Swapping side chains on an antibody against a WGR domain-containing protein

Our target is a WGR domain-containing protein from Gammaproteobacteria: MRIYMQTPVAAGQTPRFCQLMLQRDLLGGWSLTRESGEQGRAGRIRRAHFARLDEAQAQFQQWRDKQLRLGYRIVYMEGMEMPT

Our starting antibody Fv, numbered sequentially along each chain, is: VH: QVQLVQSGAEVKKPGASVKVSCKASGYTFTKYDIHWVRQAPGQGLEWMGEIDPDAGTTNYNEKFKSRVTMTRDTSTSTVYMELSSLRSEDTAVYYCARESRSGALALWGQGTTVTVSS VL: DIQMTQSPSSLSASVGDRVTITCRASQGISNILAWYQQKPGKAPKLLIYSASSLHTGVPSRFSGSGSGTDFTFTISSLQPEDIATYYCQQYYTSPYTFGQGTKLEIK

In silico complex, binder last:
Amino acid sequence: MRIYMQTPVAAGQTPRFCQLMLQRDLLGGWSLTRESGEQGRAGRIRRAHFARLDEAQAQFQQWRDKQLRLGYRIVYMEGMEMPT
Amino acid sequence: QVQLVQSGAEVKKPGASVKVSCKASGYTFTKYDIHWVRQAPGQGLEWMGEIDPDAGTTNYNEKFKSRVTMTRDTSTSTVYMELSSLRSEDTAVYYCARESRSGALALWGQGTTVTVSS
Amino acid sequence: DIQMTQSPSSLSASVGDRVTITCRASQGISNILAWYQQKPGKAPKLLIYSASSLHTGVPSRFSGSGSGTDFTFTISSLQPEDIATYYCQQYYTSPYTFGQGTKLEIK
């Protein structure tokens, strides 16, 4: 599962982005990654690991909803991806 | 060392405004959101709002939304909370707190006592 | 808003006792709950996040459990330095509300 969010574009300003990614990790758990920063540049990474999918999904939703309340808008989203 | 250091105690009259500062050091200021939490004498903790120091965007508790403004200055790694139209009920200790990776509040400032007396 | 109700509001226990504090959310918050310790005149300290995960440096006598609406915080063997007020907080949805607190005293 992946969501890409941005702040609204203001004249003469580079928008900020926030990307959330939930993936099954190769060791049998779930990895939740948040990348954020200035669009067009590499962002800052936060990671959290969960044994259970429902825990990881709850944290994903909390991070998504928090960013929405902070004025970010969803630009792109896709369903959950299983690690290979 | 990683810390949040707040401005000193304030005494205000009803109807005035107060602006509390919170300076971050020892970590990348823009990486983690800062929250404001207050505590009236002998009372529990009350969440006031949060700021994304990277984007400068805010999310306020509706209770305070008409009177609170949160800002940041990235050049000084400082967040500010301003509360206007003060009432005696606003007498409290005001804390800034930083999120952990999980979103819980792992790092707290020392608190700023604001006294509103008629 | 999600209301957080702690029980009891205060309790008194002896050193070595097992202490249990409960927190109930007015609606489901999954496991997105934290526990804090606050000593008089000090800022709160994070003990537990995600309902059951110990924050770095927190002694193993502290534990948490629960999901959904009902949460439990436990001190397995009370120590003198554990005298404090304890708060739960949901950070699932804004506003991120705290419980009213539980004051813990030594008999």
């Amino acid at each position: 599962m992946r969501i890409y969010m941005q702040t609204p574009v203001a004249a003469g300003q580079t928008p900020r982005f926030c990307q959330l990614m939930l993936q099954r990790d190769l060791l049998g758990g779930w990895s939740l990654t948040r990348e954020s920063g200035e669009q067009g540049r590499a962002g800052r990474i936060r990671r959290a690991h969960f044994a259970r999918l429902d825990e990881a999904q709850a944290q994903f939703q909390q991070w998504r909803d928090k960013q929405l309340r902070l004025g970010y808008r969803i630009v792109y989203m896709e369903g959950m991806e299983m690690p290979t | 060392q990683v810390q949040l250091v707040q401005s000193g105690a304030e005494v205000k009259k009803p109807g005035a405004s107060v602006k509390v500062s919170c300076k971050a050091s020892g970590y990348t200021f823009t990486k983690y959101d800062i929250h404001w939490v207050r505590q009236a004498p002998g009372q529990g903790l009350e969440w006031m709002g949060e700021i994304d120091p990277d984007a400068g965007t805010t999310n306020y508790n509706e209770k305070f939304k008409s009177r609170v403004t949160m800002t940041r200055d990235t050049s000084t790694s400082t967040v500010y909370m301003e509360l206007s139209s003060l009432r005696s009920e606003d007498t409290a200790v005001y804390y800034c707190a930083r999120e952990s990776r999980s979103g819980a509040l792992a790092l707290w400032g020392q608190g700023t006592t604001v006294t509103v007396s008629s | 808003d999600i209301q957080m109700t702690q029980s009891p509001s205060s309790l008194s226990a002896s050193v070595g006792d097992r202490v249990t504090i409960t927190c109930r959310a007015s609606q489901g918050i999954s496991n997105i709950l934290a526990w804090y310790q606050q000593k008089p005149g000090k800022a709160p300290k994070l003990l537990i996040y995600s309902a059951s995960s110990l924050h770095t440096g927190v002694p193993s006598r502290f534990s948490g459990s629960g999901s959904g609406t009902d949460f439990t915080f436990t001190i397995s063997s009370l120590q003198p330095e554990d005298i404090a007020t304890y708060y739960c907080q949901q950070y699932y949805t804004s506003p991120y509300t705290f419980g009213q607190g539980t004051k813990l005293e030594i008999k």

Every structure here is computed rather than measured, so take each effect on binding as a prediction.

Swap in light-chain S30Y, and the antibody ends up a stronger predicted binder. The serine, in CDR-L1, only grazes A58 on a target helix, whereas the tyrosine rests against it. A broad ring plausibly covers that small nonpolar patch better. Elsewhere, light-chain Y92 gains a hydrogen bond to target Q61 and heavy-chain R101 meets target R46, while light-chain S94 eases away from target R69. This variant becomes the parent sequence, the one we build on and compare against.

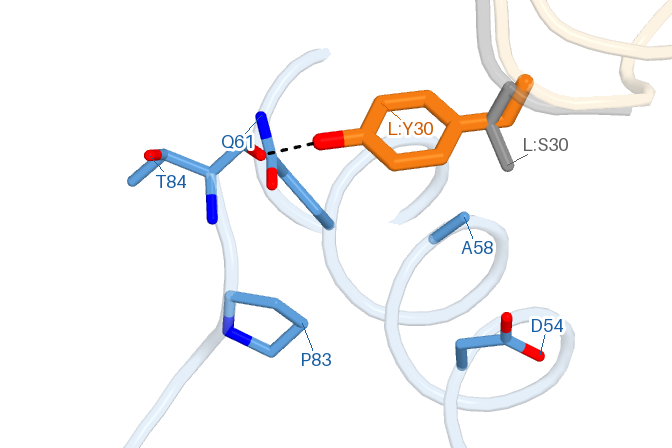
Light-chain S30Y is shown near target A58 and Q61, with the old side chain in gray, the new one in orange and target residues in blue. Here and below, any dashes link polar atoms that lie close in one sampled model; only those that persist from model to model count as bonds in the text.

Heavy-chain R101E earns a flag for a possible gain in predicted affinity. The arginine, in CDR-H3, lies against target R46, putting two positive charges together. Glutamate keeps that contact and adds a backbone hydrogen bond to R46, and light-chain N31 now meets target E55. The likely benefit is that repulsion gives way to attraction, even without a salt bridge. We carry E101 forward.

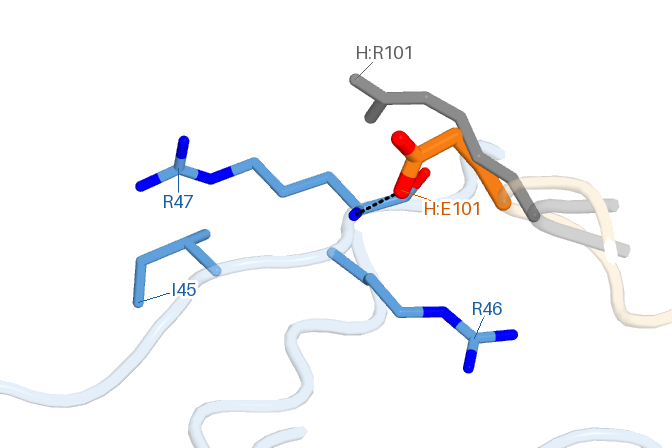
Heavy-chain R101E is shown beside target I45, R46 and R47.

We turn to heavy-chain K31L, and predicted binding worsens. The lysine, in CDR-H1, leans on target R44 and hydrogen-bonds to the backbone of target I45. Leucine touches target R44 and R46 and makes a backbone hydrogen bond to R46, but the bond to I45 is gone, as is the contact between light-chain N31 and target E55. The new contacts apparently fail to repay those losses, so we keep the lysine.

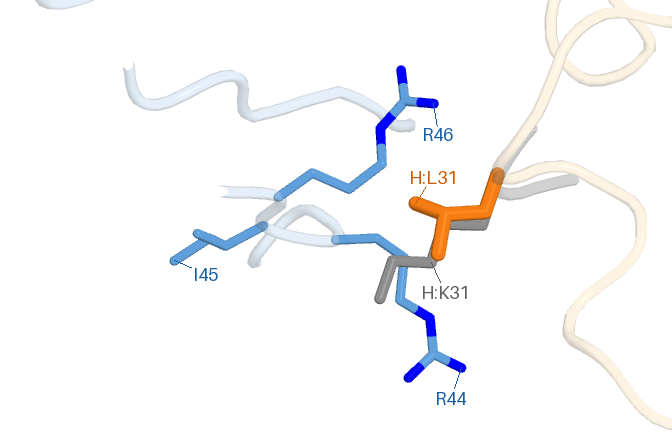
Heavy-chain K31L is shown with target R44, I45 and R46.

Together, heavy-chain D33K, heavy-chain E101F and light-chain I32V render the modelled antibody far less sticky toward the target. In the parent sequence, D33 forms a salt bridge with target K66, E101 engages target R46, and I32 sits against target A58 and Q62. The variant docks differently, with K33 against target R69 and close to the like charge of R73, F101 against target R64 and T84, and V32 against target R73. Taking two acids away from a basic surface is a plausible cause, though we cannot separate the three swaps. None is kept.

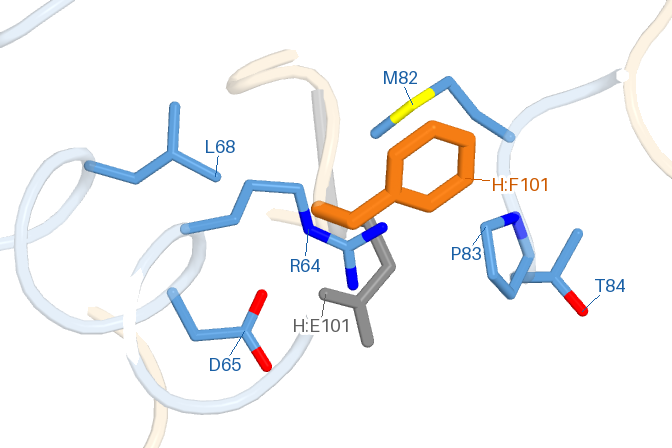
Heavy-chain E101F is shown near target R64 and T84, with the old binder laid onto the new pose.

For heavy-chain A55W, the predicted effect on binding is strongly unfavorable. The alanine, in CDR-H2, tucks against target R16. With tryptophan, the antibody cannot be placed reliably on the target, so we have no new contacts to interpret. Perhaps there is too little room for so large a ring. Alanine stays.

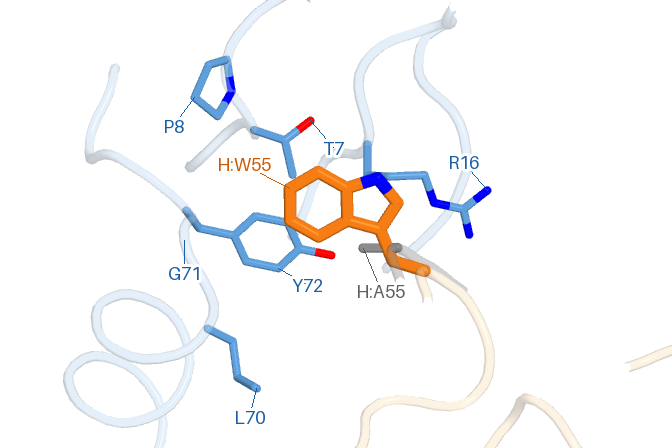
Heavy-chain A55W is shown among target T7, R16, L70 and Y72.

Against the parent sequence, the heavy-chain D33E variant wins on predicted affinity. Aspartate at this CDR-H1 position pairs with target K66 alone. Glutamate forms salt bridges with target R34, R46 and K66, and also lies against K66 and L70. Notice that the charge is unchanged: one extra methylene seems to bring it within reach of the whole basic cluster. E33 joins the parent sequence.

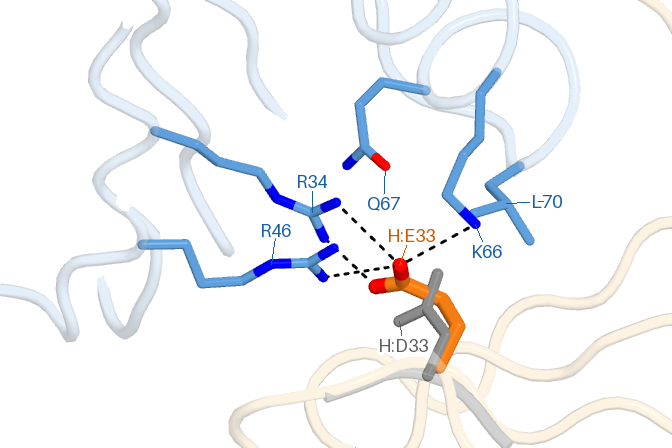
Heavy-chain D33E is shown with target R34, R46, K66 and L70.

Swap in heavy-chain Y32Q, and we end up with a weaker predicted binder. The tyrosine, in CDR-H1, rests against target R46, while glutamine finds no lasting partner. An aromatic ring offers arginine a broad, flat surface, which a flexible amide probably cannot replace. We keep the tyrosine.

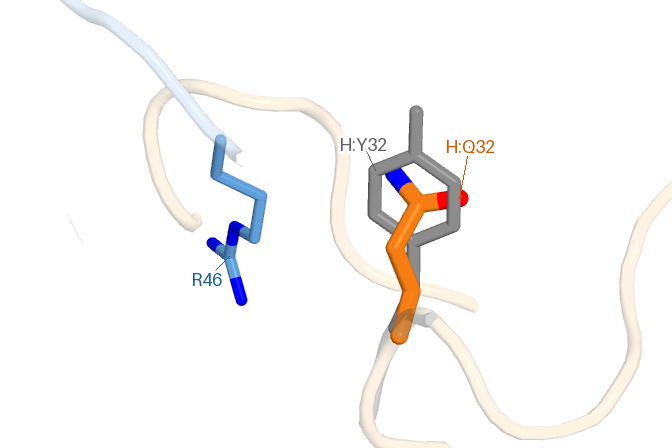
Heavy-chain Y32Q is shown beside target R46.

The combination of heavy-chain K31I, heavy-chain E33D and light-chain Y30S draws a flag for a possible large loss of predicted affinity. I31 still touches target R44 and R46 but lacks the hydrogen bond to the I45 backbone. D33 bridges to target R34 and K66 but misses R46, and S30 hardly reaches target A58. Heavy-chain D54 also loses its salt bridge to target R44. Two of these swaps undo earlier gains, so the direction makes sense, although each one's share is unknown. The parent sequence stands.

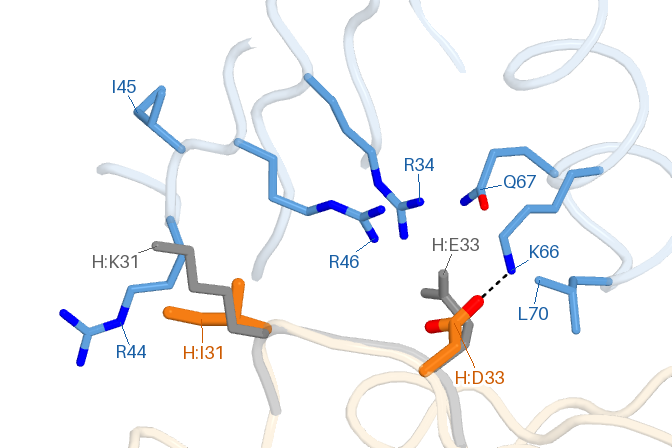
Heavy-chain E33D and K31I are shown with target R34, R44, I45, R46 and K66.

Next come heavy-chain Y32W, heavy-chain E99D and light-chain Y92L together, and predicted binding worsens sharply. In the parent sequence, Y32 lies against target R46, E99 in CDR-H3 bridges target R46 and K66, and Y92 in CDR-L3 hydrogen-bonds to target Q61 and touches Q62. The variant yields no trustworthy arrangement on the target. A shorter acid might fall short, a larger ring might crowd its neighbours, and leucine has no hydroxyl to offer, but we cannot tell which matters. We drop all three.

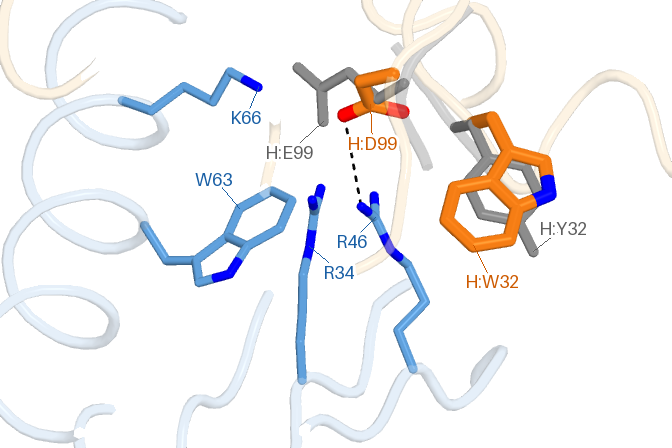
Heavy-chain E99D and Y32W are shown with target R34, R46, W63 and K66.

Heavy-chain T30I leaves the modelled antibody about as sticky as before. The threonine, in CDR-H1, hydrogen-bonds to target R44 through both backbone and side chain, and isoleucine makes no consistent contact. Those bonds seem to be worth little, perhaps because water can satisfy the same groups. With nothing gained, threonine stays.

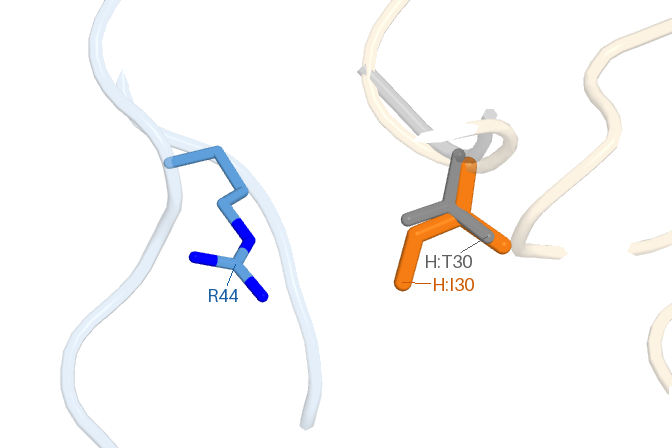
Heavy-chain T30I is shown beside target R44.

For heavy-chain E101L, the computed effect on binding is strongly unfavorable. Yet leucine keeps both the packing against target R46 and the backbone hydrogen bond to it, so the contacts alone do not explain the drop. Charge is the likelier reason, since the swap removes an acid near target R46 and R47. That would also fit glutamate's earlier advantage over arginine. We keep E101.

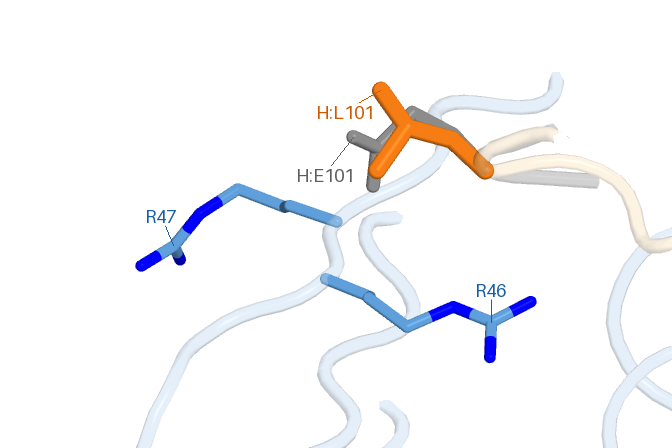
Heavy-chain E101L is shown with target R46 and R47.

Against the parent sequence, the heavy-chain A55D variant loses heavily on predicted affinity. Aspartate keeps alanine's contact with target R16 and adds a salt bridge, which looks attractive in isolation. But the surrounding contacts shift. Heavy-chain D52 and D54 gain contacts with target R44, while heavy-chain K31 loses its packing there and heavy-chain E33 loses its packing against target K66 and L70. Taken with the tryptophan result, this suggests that position 55 suits a small, uncharged residue. Alanine stays again.

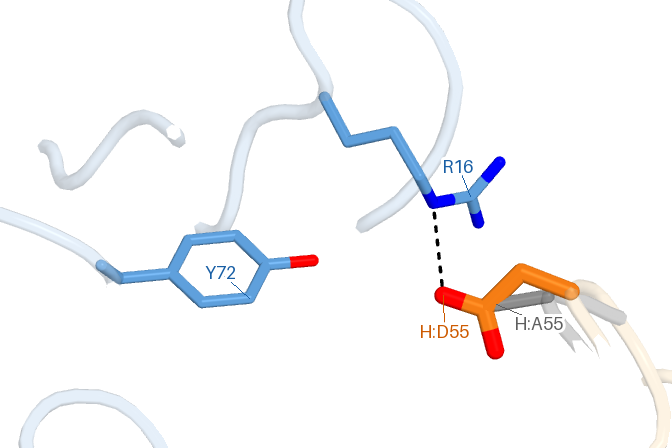
Heavy-chain A55D is shown near target R16 and Y72, with the old binder laid onto the new pose.

Swap in light-chain Y96W, and the antibody is expected to bind much like the parent sequence. The tyrosine, in CDR-L3, only skims target Q62 and K66. Tryptophan settles against K66, as does heavy-chain E50, but heavy-chain E33 gives up its packing there and heavy-chain E101 loses its backbone hydrogen bond to target R46. Gains and losses may simply cancel, and the swap is not kept.

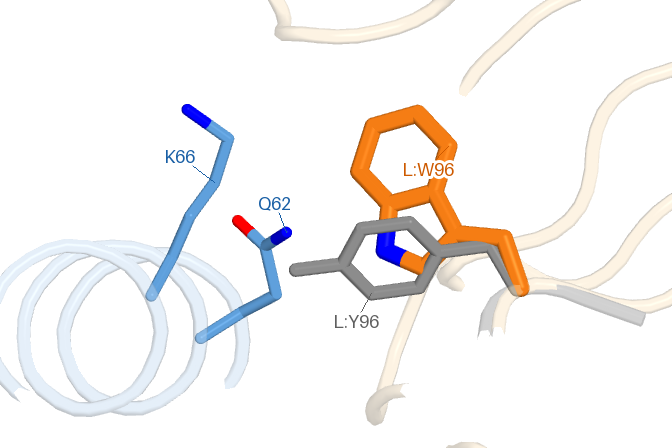
Light-chain Y96W is shown with target Q62 and K66.

Heavy-chain S102K gets flagged as possibly making no difference to predicted affinity. The serine, in CDR-H3, sits at the fringe of target R46, Q59 and W63, while lysine lies against target A48. That modest contact appears to buy little, though the position seems to tolerate a positive charge. The parent sequence is unchanged.

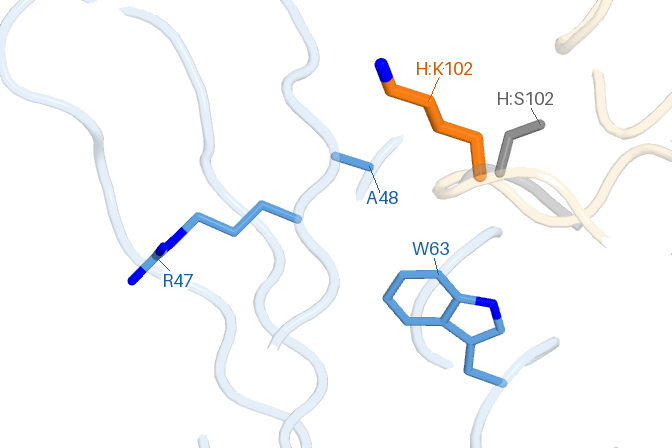
Heavy-chain S102K is shown with target R47, A48 and W63.

Now we come to heavy-chain E101D, and predicted binding holds. Aspartate makes the same packing contact and backbone hydrogen bond with target R46 as glutamate. So does leucine, which fares far worse, and the comparison suggests that negative charge matters here more than length. We stay with glutamate.

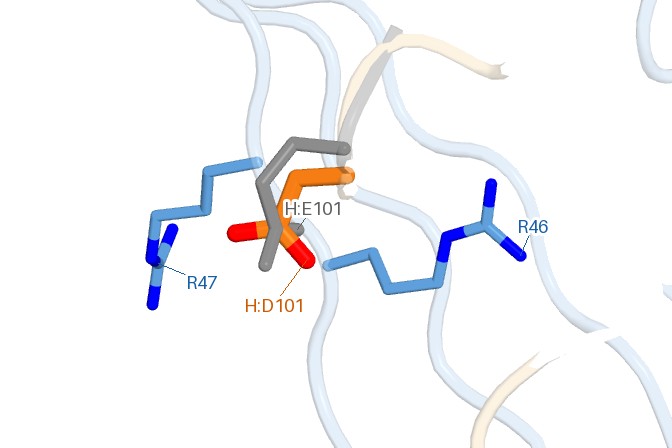
Heavy-chain E101D is shown with target R46 and R47.

Light-chain S94Q renders the modelled antibody much less sticky toward the target. The serine, in CDR-L3, brushes target R69, and glutamine only brushes K66 and R69, so the local contacts explain little. Further off, heavy-chain E33 and E50 lose their packing against target L70, and heavy-chain K31 loses its packing against target R44. The longer side chain may nudge the interface out of register, at a cost that new hydrogen bonds to target R47 and Q62 do not cover. We keep the serine.

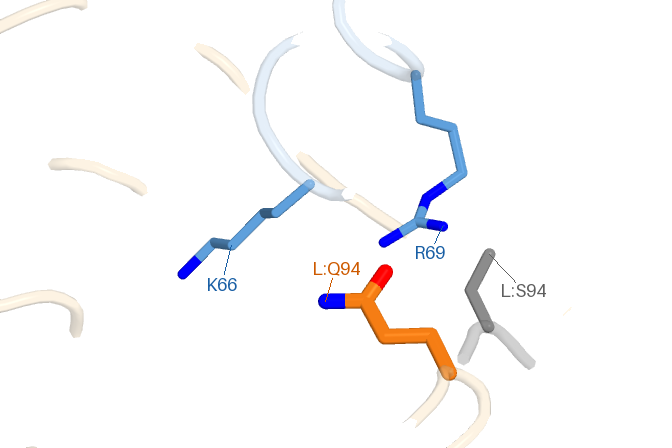
Light-chain S94Q is shown with target K66 and R69.

For heavy-chain E50I, heavy-chain S102T and light-chain S50R together, the predicted effect on binding is favorable. In CDR-H2, I50 gives up glutamate's salt bridge to target K66, packing against that lysine instead and staying in touch with target L70. T102 makes a backbone hydrogen bond to target Q59, where serine makes only glancing contact. In CDR-L2, R50 lies against target F50, where serine has no regular partner. Heavy-chain E99 also gains packing against target K66, while heavy-chain E33 and N59 lose some of theirs. Arginine suits an aromatic face, and K66 may already have enough acidic partners, but no single swap can take the credit. We carry all three forward.

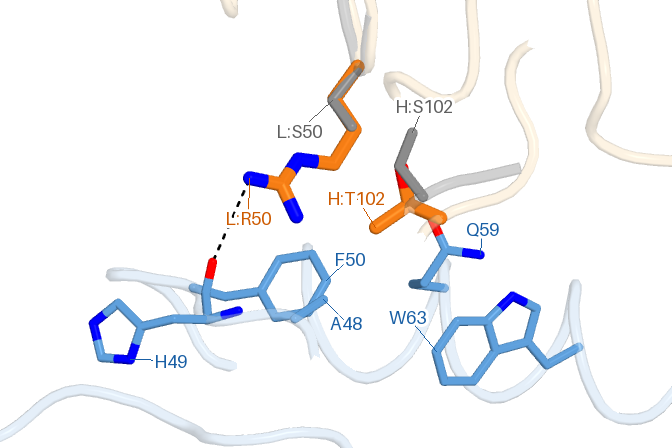
Heavy-chain S102T and light-chain S50R are shown with target A48, F50, Q59 and W63.

That variant is the best design overall: VH: QVQLVQSGAEVKKPGASVKVSCKASGYTFTKYEIHWVRQAPGQGLEWMGIIDPDAGTTNYNEKFKSRVTMTRDTSTSTVYMELSSLRSEDTAVYYCARESETGALALWGQGTTVTVSS VL: DIQMTQSPSSLSASVGDRVTITCRASQGIYNILAWYQQKPGKAPKLLIYRASSLHTGVPSRFSGSGSGTDFTFTISSLQPEDIATYYCQQYYTSPYTFGQGTKLEIK

It carries heavy-chain D33E, E50I, R101E and S102T, with light-chain S30Y and S50R. It is predicted to bind far better than the starting antibody, and its interface is modelled with confidence.

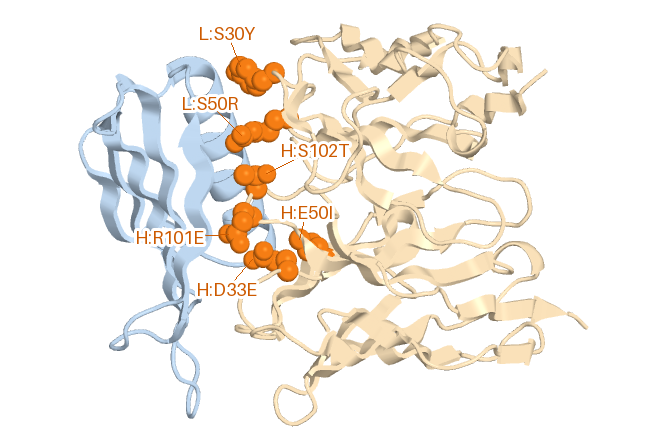
The whole final complex is shown with the target in pale blue, the binder in pale orange and the side chains that differ from the start as orange spheres.

So what does this target want? The predictions favor well-placed acids facing its basic surface. Heavy-chain 33 does best with glutamate, which reaches target R34, R46 and K66, and heavy-chain 101 takes either acid. Heavy-chain E99 and D54 supply further salt bridges, though neither is tested alone. Around these charges, the predictions favor tyrosine at heavy-chain 32 against target R46, tyrosine at light-chain 30 against target A58, and lysine at heavy-chain 31, bonded to the backbone of target I45. Heavy-chain I50 and T102 with light-chain R50 are favored as a set.

The predictions argue against leucine or arginine at heavy-chain 101, and against enlarging the small residues at heavy-chain 55 and light-chain 94. Even on a surface this basic, they favor an added acid only where the rest of the interface can accommodate it.